The nanobody in this study covered a patch of loops, a strand and neighbouring helices on a HIT domain-containing protein from Cohaesibacter. That surface mixed nonpolar side chains with acidic aspartates and exposed backbone.

Target sequence: MSQFTLDPQLGADSLPLLELDLCTLRVMNDATYPWILMVPKQAGLAELIDLSIEDQHRLTDEIRAVSTALQAVTKCDKLNVAALGNMVRQLHIHVIARFEGDAAWPGPVWGKVPAVAYDEMDGNALIADMKRAIMAEL

Starting nanobody: QVQLVESGGGLVQPGGSLRLSCAASRSITNNMVVGWYRQAPGKERESVASHLGYGIAIYADSVKGRFTISRDNAKNTVYLQMNSLKPEDTAVYYCTTTDLETGEKSWGQGTQVTVSS

Folding the sequences together gives this model.
Amino acid sequence: MSQFTLDPQLGADSLPLLELDLCTLRVMNDATYPWILMVPKQAGLAELIDLSIEDQHRLTDEIRAVSTALQAVTKCDKLNVAALGNMVRQLHIHVIARFEGDAAWPGPVWGKVPAVAYDEMDGNALIADMKRAIMAEL
Amino acid sequence: QVQLVESGGGLVQPGGSLRLSCAASRSITNNMVVGWYRQAPGKERESVASHLGYGIAIYADSVKGRFTISRDNAKNTVYLQMNSLKPEDTAVYYCTTTDLETGEKSWGQGTQVTVSS
């Protein structure tokens, strides 16, 4: 059995956030949208249906905790929850805070504007706030 | 390019307050990060406060609870309310914007804040 490793592109594009039971969590390094990446820590997963039924339910519970926390921290107008695997095959879930008038509104965030990396203070503060908010939801 | 002009700096006693203003030459939108940096003599420039447009305000640990960043997009102005000032807050304060559509960062000329008795 192969060991779980994070896809290098997901790692390069994001900052570490928190380890949950099923998922490793990361913040996408793009200040344009507050954006959490969730990666289930099992080798060989490409699709949501590759998870056991029990782990699909566990994933949904973890998505709820992350989504609730992101909404509380950001006061966003909408959440977008998506899994898009054409570019990176490793199963990963996006939870994105959306605001009316953000750079991609009303469309999806992909292909609209180039990523803008967080300044160090901004990224660290968002990570700290999200850790606290997620832990309160577990 | 956005031109930024700071005002409101000056000399103040420890424990005092100042409000810095930053006028922008064109519209400030919620697709911009606005912020304040400072640089004390002989030290590196450091981030003081950031406002991510949609209500997320972020502060350096050294100023948390004492400083408040805000913006008025209708007036194209960014503010920094500085309360309970300490001598270590003495620095030139710079207003910044980062355009989240292009990544372009703009800086003001700076305004001097001096905290001494």
């Amino acid at each position: 059995m192969s060991q779980f490793t994070l896809d290098p592109q997901l790692g390069a594009d994001s900052l570490p956030l928190l380890e949950l039971d099923l998922c490793t969590l990361r913040v996408m390094n793009d200040a344009t949208y507050p954006w959490i990446l969730m990666v289930p820590k099992q080798a060989g997963l490409a699709e949501l249906i590759d998870l056991s039924i029990e782990d699909q339910h566990r994933l949904t519970d973890e998505i709820r905790a992350v989504s609730t926390a992101l909404q509380a921290v950001t006061k966003c107008d909408k959440l977008n929850v998506a899994a898009l695997g054409n570019m990176v095959r490793q199963l990963h879930i996006h939870v994105i805070a959306r605001f009316e008038g953000d750079a991609a509104w009303p469309g999806p965030v992909w292909g609209k504007v180039p990523a803008v990396a967080y300044d160090e203070m901004d990224g660290n503060a968002l990570i700290a706030d999200m850790k606290r908010a997620i832990m309160a939801e577990l | 390019q956005v031109q930024l002009v700071e005002s409101g700096g000056g000399l103040v006693q420890p424990g005092g307050s100042l409000r810095l203003s930053c006028a922008a030459s064109r519209s400030i939108t919620n697709n911009m990060v606005v912020g304040w940096y400072r640089q004390a003599p002989g030290k590196e420039r450091e981030s003081v406060a950031s406002h991510l447009g949609y209500g997320i305000a972020i502060y350096a640990d050294s100023v948390k609870g004492r400083f408040t960043i805000s913006r008025d997009n209708a007036k194209n102005t960014v503010y920094l309310q500085m309360n309970s000032l300490k001598p270590e807050d003495t620095a030139v304060y710079y207003c910044t914007t980062t355009d989240l559509e292009t990544g372009e960062k703009s800086w003001g000329q700076g305004t001097q804040v001096t905290v001494s008795s």

Residues are numbered sequentially along each chain, not by an antibody scheme. All structures and outcomes described here are computed predictions, and none was measured in the laboratory.

At the start, the binder's CDR1 met the target loop G101–A103, CDR2 reached from target F99 to the helix carrying M121, D122 and A125, and CDR3 lay against target A31, T32, V113 and V116. Target D119 formed a hydrogen bond with binder Y37 and a salt bridge with binder K105. Each round mutated the working design, the best nanobody so far, and was judged against it.

## Round 1: Y54→L

Y54→L in CDR2 decreased predicted affinity sharply. The tyrosine had rested against target F99 and D102 and hydrogen-bonded to the D102 backbone, whereas the leucine variant could not be placed reliably on the target. Leucine removed both the ring and the hydroxyl, so this round could not tell which mattered.

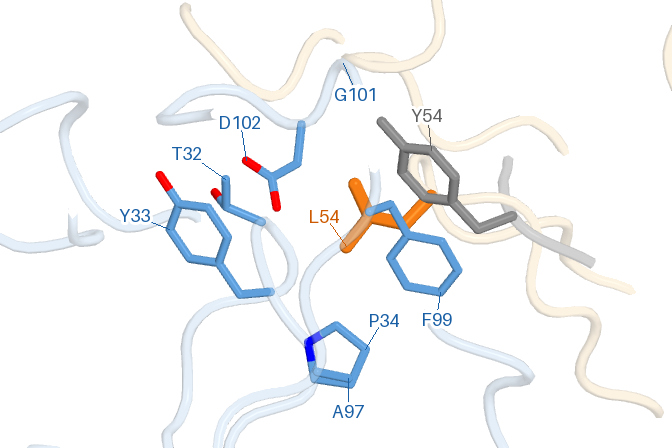
Y54→L, with the old side chain in gray, the new one in orange and target residues, including P34, F99, G101 and D102, in blue. Here and below, any dashes link polar atoms that lie close in one sampled model; the text follows the consensus of the predictions, so the two can differ.

## Round 2: S50→D

The CDR2 mutation S50→D was disfavored by the calculation. Serine had hydrogen-bonded to target D122, but aspartate found no lasting partner, and the binder adopted another pose. Placing a negative charge beside an acidic residue probably turned attraction into repulsion.

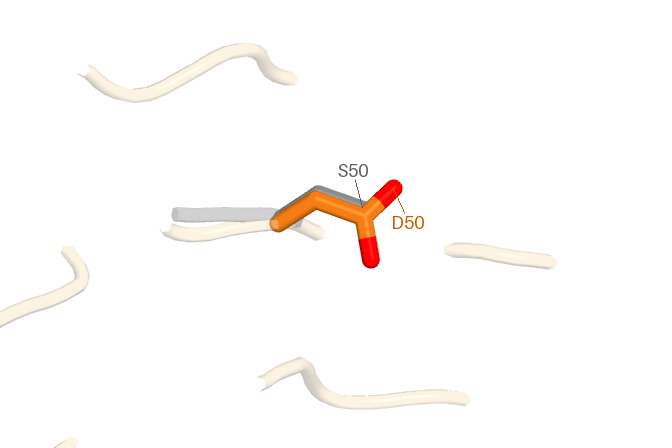
S50→D, with the old binder laid onto the new pose and no target residue near enough to draw.

## Round 3: L52→M

With L52→M in CDR2, the modelled interface deteriorated greatly. Leucine had only grazed target D122, while methionine lay against target F99 in a changed pose. The longer side chain may have disturbed the surrounding fit, although its contacts alone did not explain the loss.

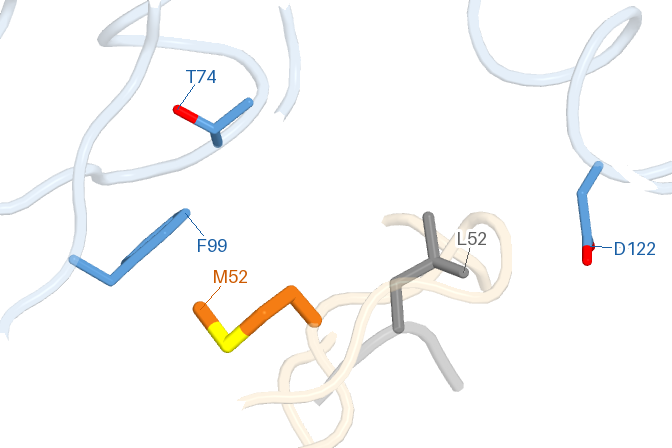
L52→M with target T74, F99 and D122.

## Round 4: L100→I

L100→I in CDR3 was predicted to destabilize the complex severely. Leucine had nestled among target A31, T32 and V116, with a hydrogen bond from its backbone to T32. No dependable binding geometry emerged for isoleucine. The two are equally large, but isoleucine branches nearer the backbone, which suggested that shape mattered here.

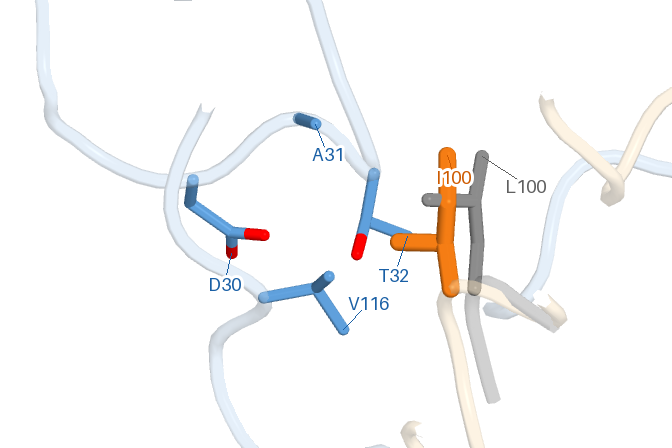
L100→I laid onto the earlier design's pose, with target D30, A31, T32 and V116.

## Round 5: S50→F

The S50→F variant was expected to be a much weaker binder. Phenylalanine could not supply serine's hydrogen bond to target D122, and the model settled on no convincing complex. Together with round 2, this suggested a need for a small, neutral hydrogen-bond donor.

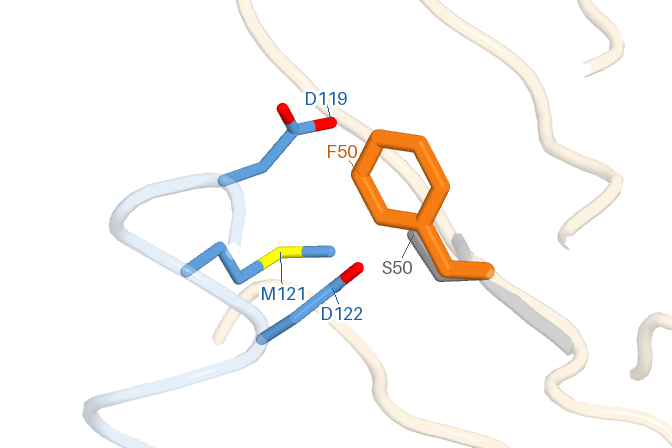
S50→F superimposed on the earlier design's pose, beside target D119, M121 and D122.

## Round 6: I58→F

I58→F in CDR2 increased predicted affinity. Isoleucine had touched target M121, D122 and A125, and phenylalanine shifted along that helix to D122, A125 and L126. The broad ring may have covered the nonpolar part of the helix more fully. This variant became the working design.

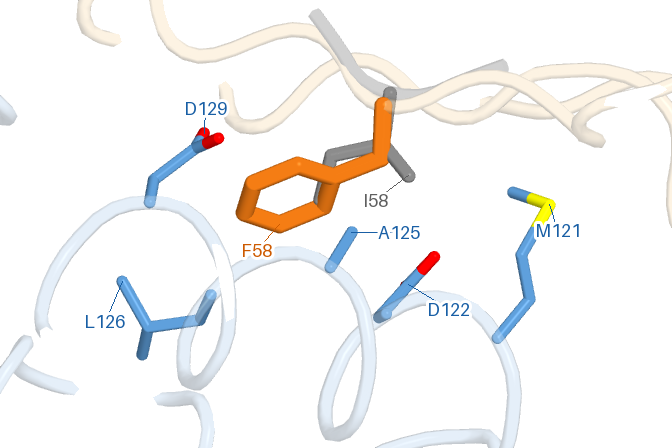
I58→F with target M121, D122, A125, L126 and D129.

## Round 7: G103→W

G103→W in CDR3 was strongly disfavored by the calculation. Glycine had made only glancing contact with target V116, and the tryptophan variant had no well-defined placement. There may have been no room for the ring, or the loop may have needed glycine's backbone freedom.

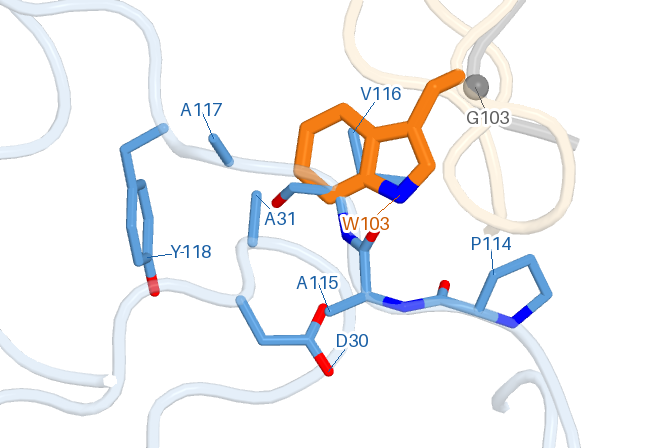
G103→W laid onto the earlier design's pose, near target A31, P114, V116 and Y118.

## Round 8: V33→I + L100→F

Pairing V33→I in CDR1 with L100→F decreased predicted affinity. Binder residue 33 traded a faint contact with target D122 for faint ones with A31 and V116. Phenylalanine kept leucine's target neighbours, A31, T32 and V116, but lost the backbone hydrogen bond to T32. That loss was a plausible cause, though the two mutations were not tested separately.

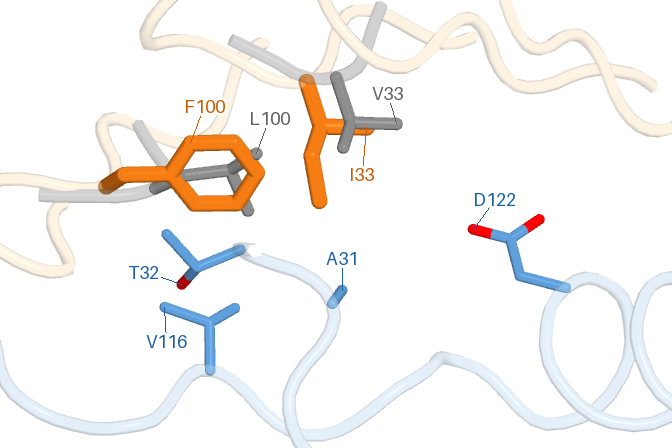
V33→I + L100→F with target A31, T32, V116 and D122.

## Round 9: N31→H + Y54→D

N31→H + Y54→D, spanning CDR1 and CDR2, was predicted to destabilize the complex greatly. Binder N31 had hydrogen-bonded to the backbone of target G101 and A103, and binder Y54 to that of G101 and D102 while also resting on F99. The double mutant yielded no trustworthy pose. Swapping a ring for a negative charge near target D102 looked unfavorable, but either mutation could have been responsible.

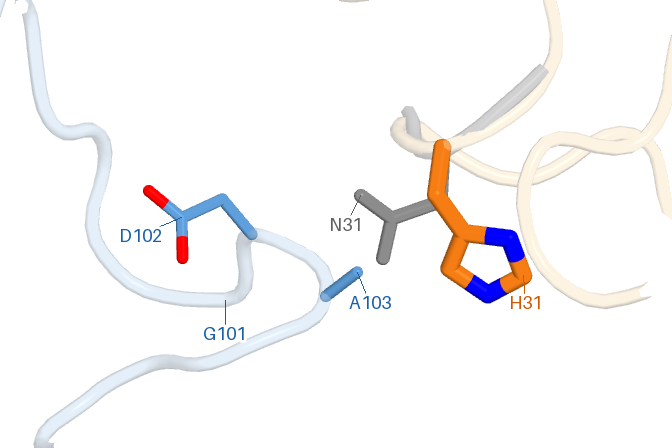
N31→H overlaid on the earlier design's pose, with target G101, D102 and A103.

## Round 10: F58→M

After F58→M, the modelled interface deteriorated markedly. Methionine retained the contacts with target A125 and L126 but gave up the one with D122. Nonpolar character alone was apparently insufficient, perhaps because a flexible chain fitted the helix less firmly than a ring.

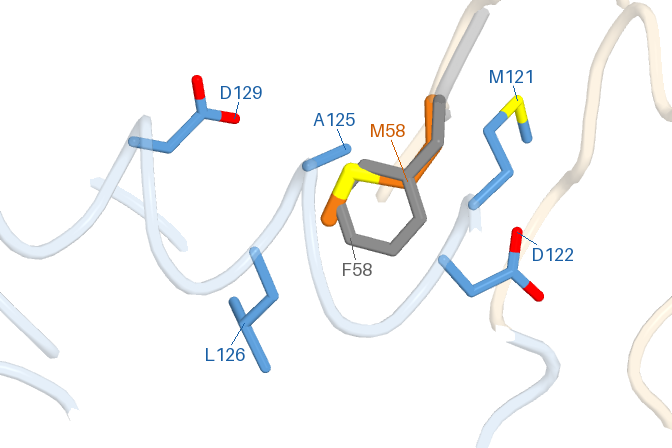
F58→M beside target M121, D122, A125 and L126.

## Round 11: Y54→F

Y54→F was favored by the calculation. Removing the hydroxyl ended the hydrogen bonds to the backbone of target G101 and D102, yet the ring lay against both residues and F99. Binder N31 also gained a close contact with target A103. Set beside round 1, this pointed to the ring as the valuable part of tyrosine. The mutation joined F58 in the working design.

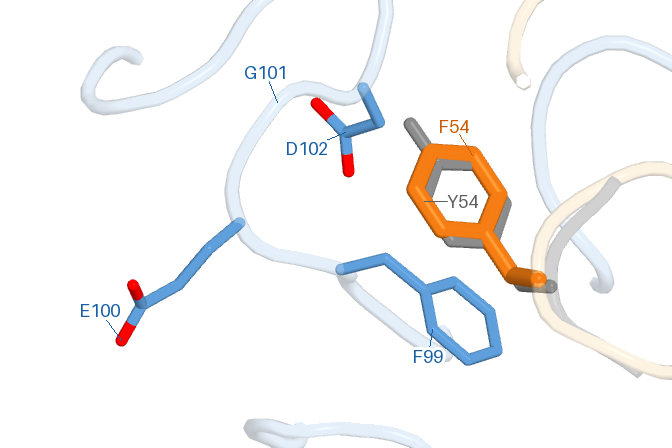
Y54→F with target F99, E100, G101 and D102.

## Round 12: I56→M + F58→V

The CDR2 pair I56→M + F58→V was predicted to stabilize the complex. Binder residue 56 left target T74 for A125 and L126, while the smaller residue 58 exchanged target D122 and L126 for M121, keeping A125. Binder F54 gained target P34 and T74 and released D102, and binder L52 settled against target D122. Binder N31 lost its hydrogen bond and packing with target A103.

CDR2 seemed to have repacked as a unit, with methionine occupying surface vacated by the ring at 58, so neither mutation could be credited alone. Both were carried forward, along with F54.

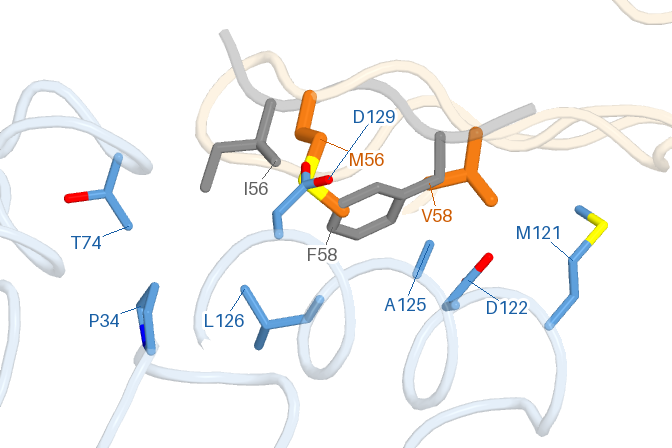
I56→M + F58→V with target P34, T74, M121, D122, A125 and L126.

## Round 13: L100→D

L100→D brought a steep decrease in predicted affinity. Leucine had fitted against target A31, T32 and V116, whereas the aspartate variant could not be positioned with any certainty. Burying a charge in this largely nonpolar patch would probably strip away its water with little compensation.

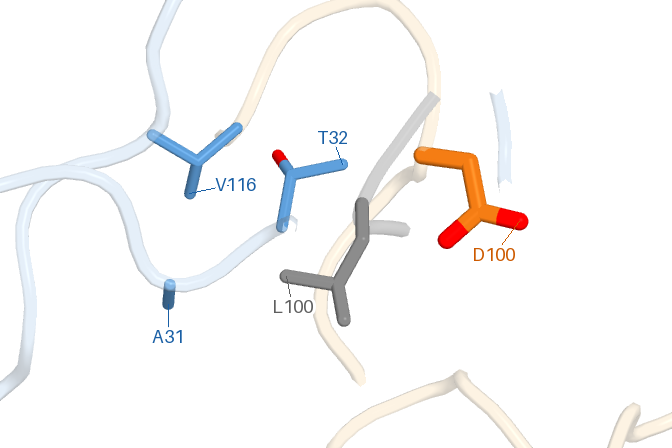
L100→D laid onto the earlier design's pose, with target A31, T32 and V116.

## Round 14: F54→Q

With F54→Q, the nanobody was expected to be a far weaker binder. Phenylalanine had bridged target P34, T74 and F99, but glutamine reached only F99, and binder M56 lost target A125. A flexible polar chain seemed unable to fill the site, again supporting the need for a ring.

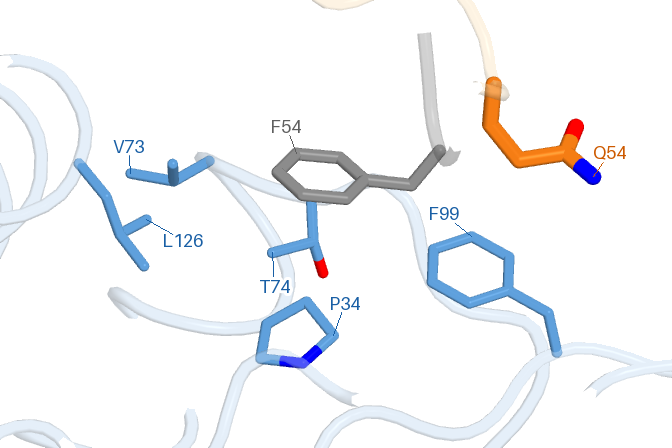
F54→Q among target P34, V73, T74, F99 and L126.

## Round 15: N31→R

The calculation heavily disfavored N31→R. Asparagine had hydrogen-bonded to the backbone of target G101 and leaned on D102. Arginine bonded to the backbone of both but lost the packing. These contacts did not explain so large a decline, though ordering a long, flexible side chain may have carried a cost.

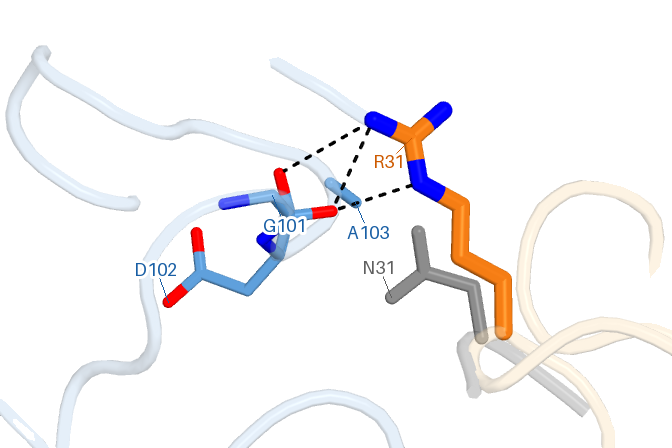
N31→R with target G101, D102 and A103.

## Round 16: V58→Q + Y59→F

V58→Q + Y59→F in CDR2 made the modelled interface deteriorate sharply. Glutamine kept target A125 but lost M121, which binder residue 59 merely brushed before and after. Binder M56 lost target A125, and binder F54 exchanged target P34 and T74 for D102. Binder N31 regained its hydrogen bond to the target A103 backbone, apparently too little to offset the lost nonpolar packing. Glutamine was the likelier cause, but it was not tested alone.

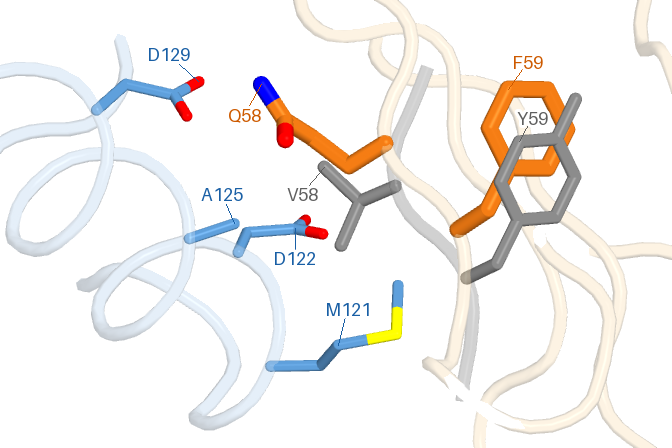
V58→Q + Y59→F with target M121, D122, A125 and D129.

## Round 17: V33→F

V33→F decreased predicted affinity. Valine had scarcely reached target D122, whereas phenylalanine pressed against target A31 and Y118. The added contacts left the outcome unexplained, a reminder that touching more surface need not mean fitting better.

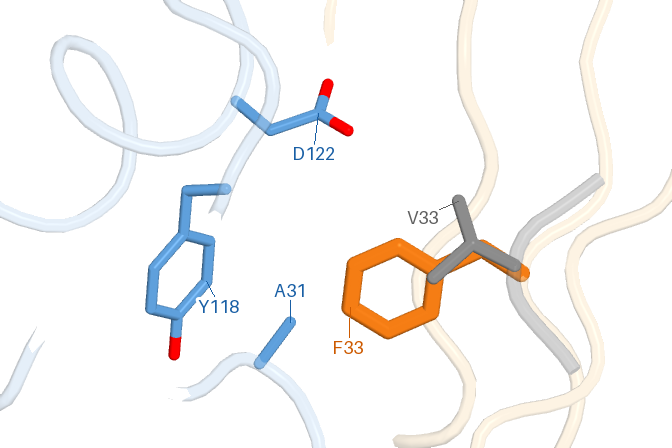
V33→F with target A31, Y118 and D122.

## The resulting design

The working design from round 12 was the best overall. It differed from the start by Y54→F + I56→M + I58→V, had a confidently modelled interface and was expected to be a much stronger binder.

Final nanobody: QVQLVESGGGLVQPGGSLRLSCAASRSITNNMVVGWYRQAPGKERESVASHLGFGMAVYADSVKGRFTISRDNAKNTVYLQMNSLKPEDTAVYYCTTTDLETGEKSWGQGTQVTVSS

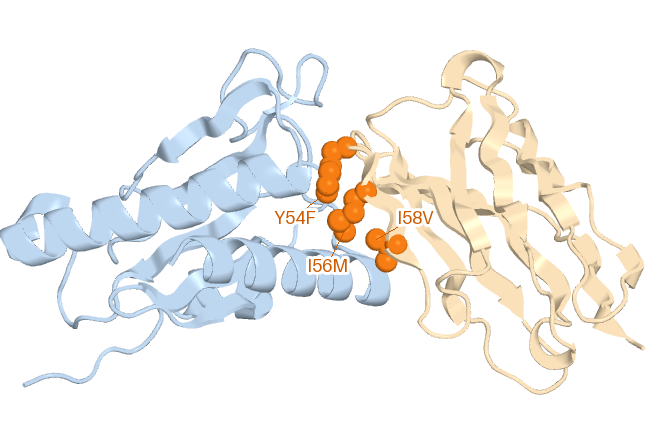
The whole final complex, with the target in pale blue, the binder in pale orange and the side chains that differ from the start as orange spheres.

## What this target wants from a binder

The predictions favored a nonpolar CDR2 face whose side chains fitted together. Binder position 54 did best with an aromatic ring, finally phenylalanine against target P34, T74 and F99. Methionine at 56 and valine at 58 were favored as a pair, covering target M121, A125 and L126.

Around that face, the calculation preferred the original residues: binder N31 at the target G101 backbone, the small donor S50 and neighbouring L52 at target D122, and binder L100 against target A31, T32 and V116, with its backbone hydrogen bond intact. Binder Y37 and K105 held target D119 and binder S47 touched target M121, although these positions were never varied.

The predictions argued against acidic or aromatic replacements at binder positions 50 and 100, altered branching at 100, methionine at 52, arginine at 31 and large rings at 33 or 103. They also disfavored losing the ring at 54 and, in the combinations tried, placing a long, flexible side chain at 58.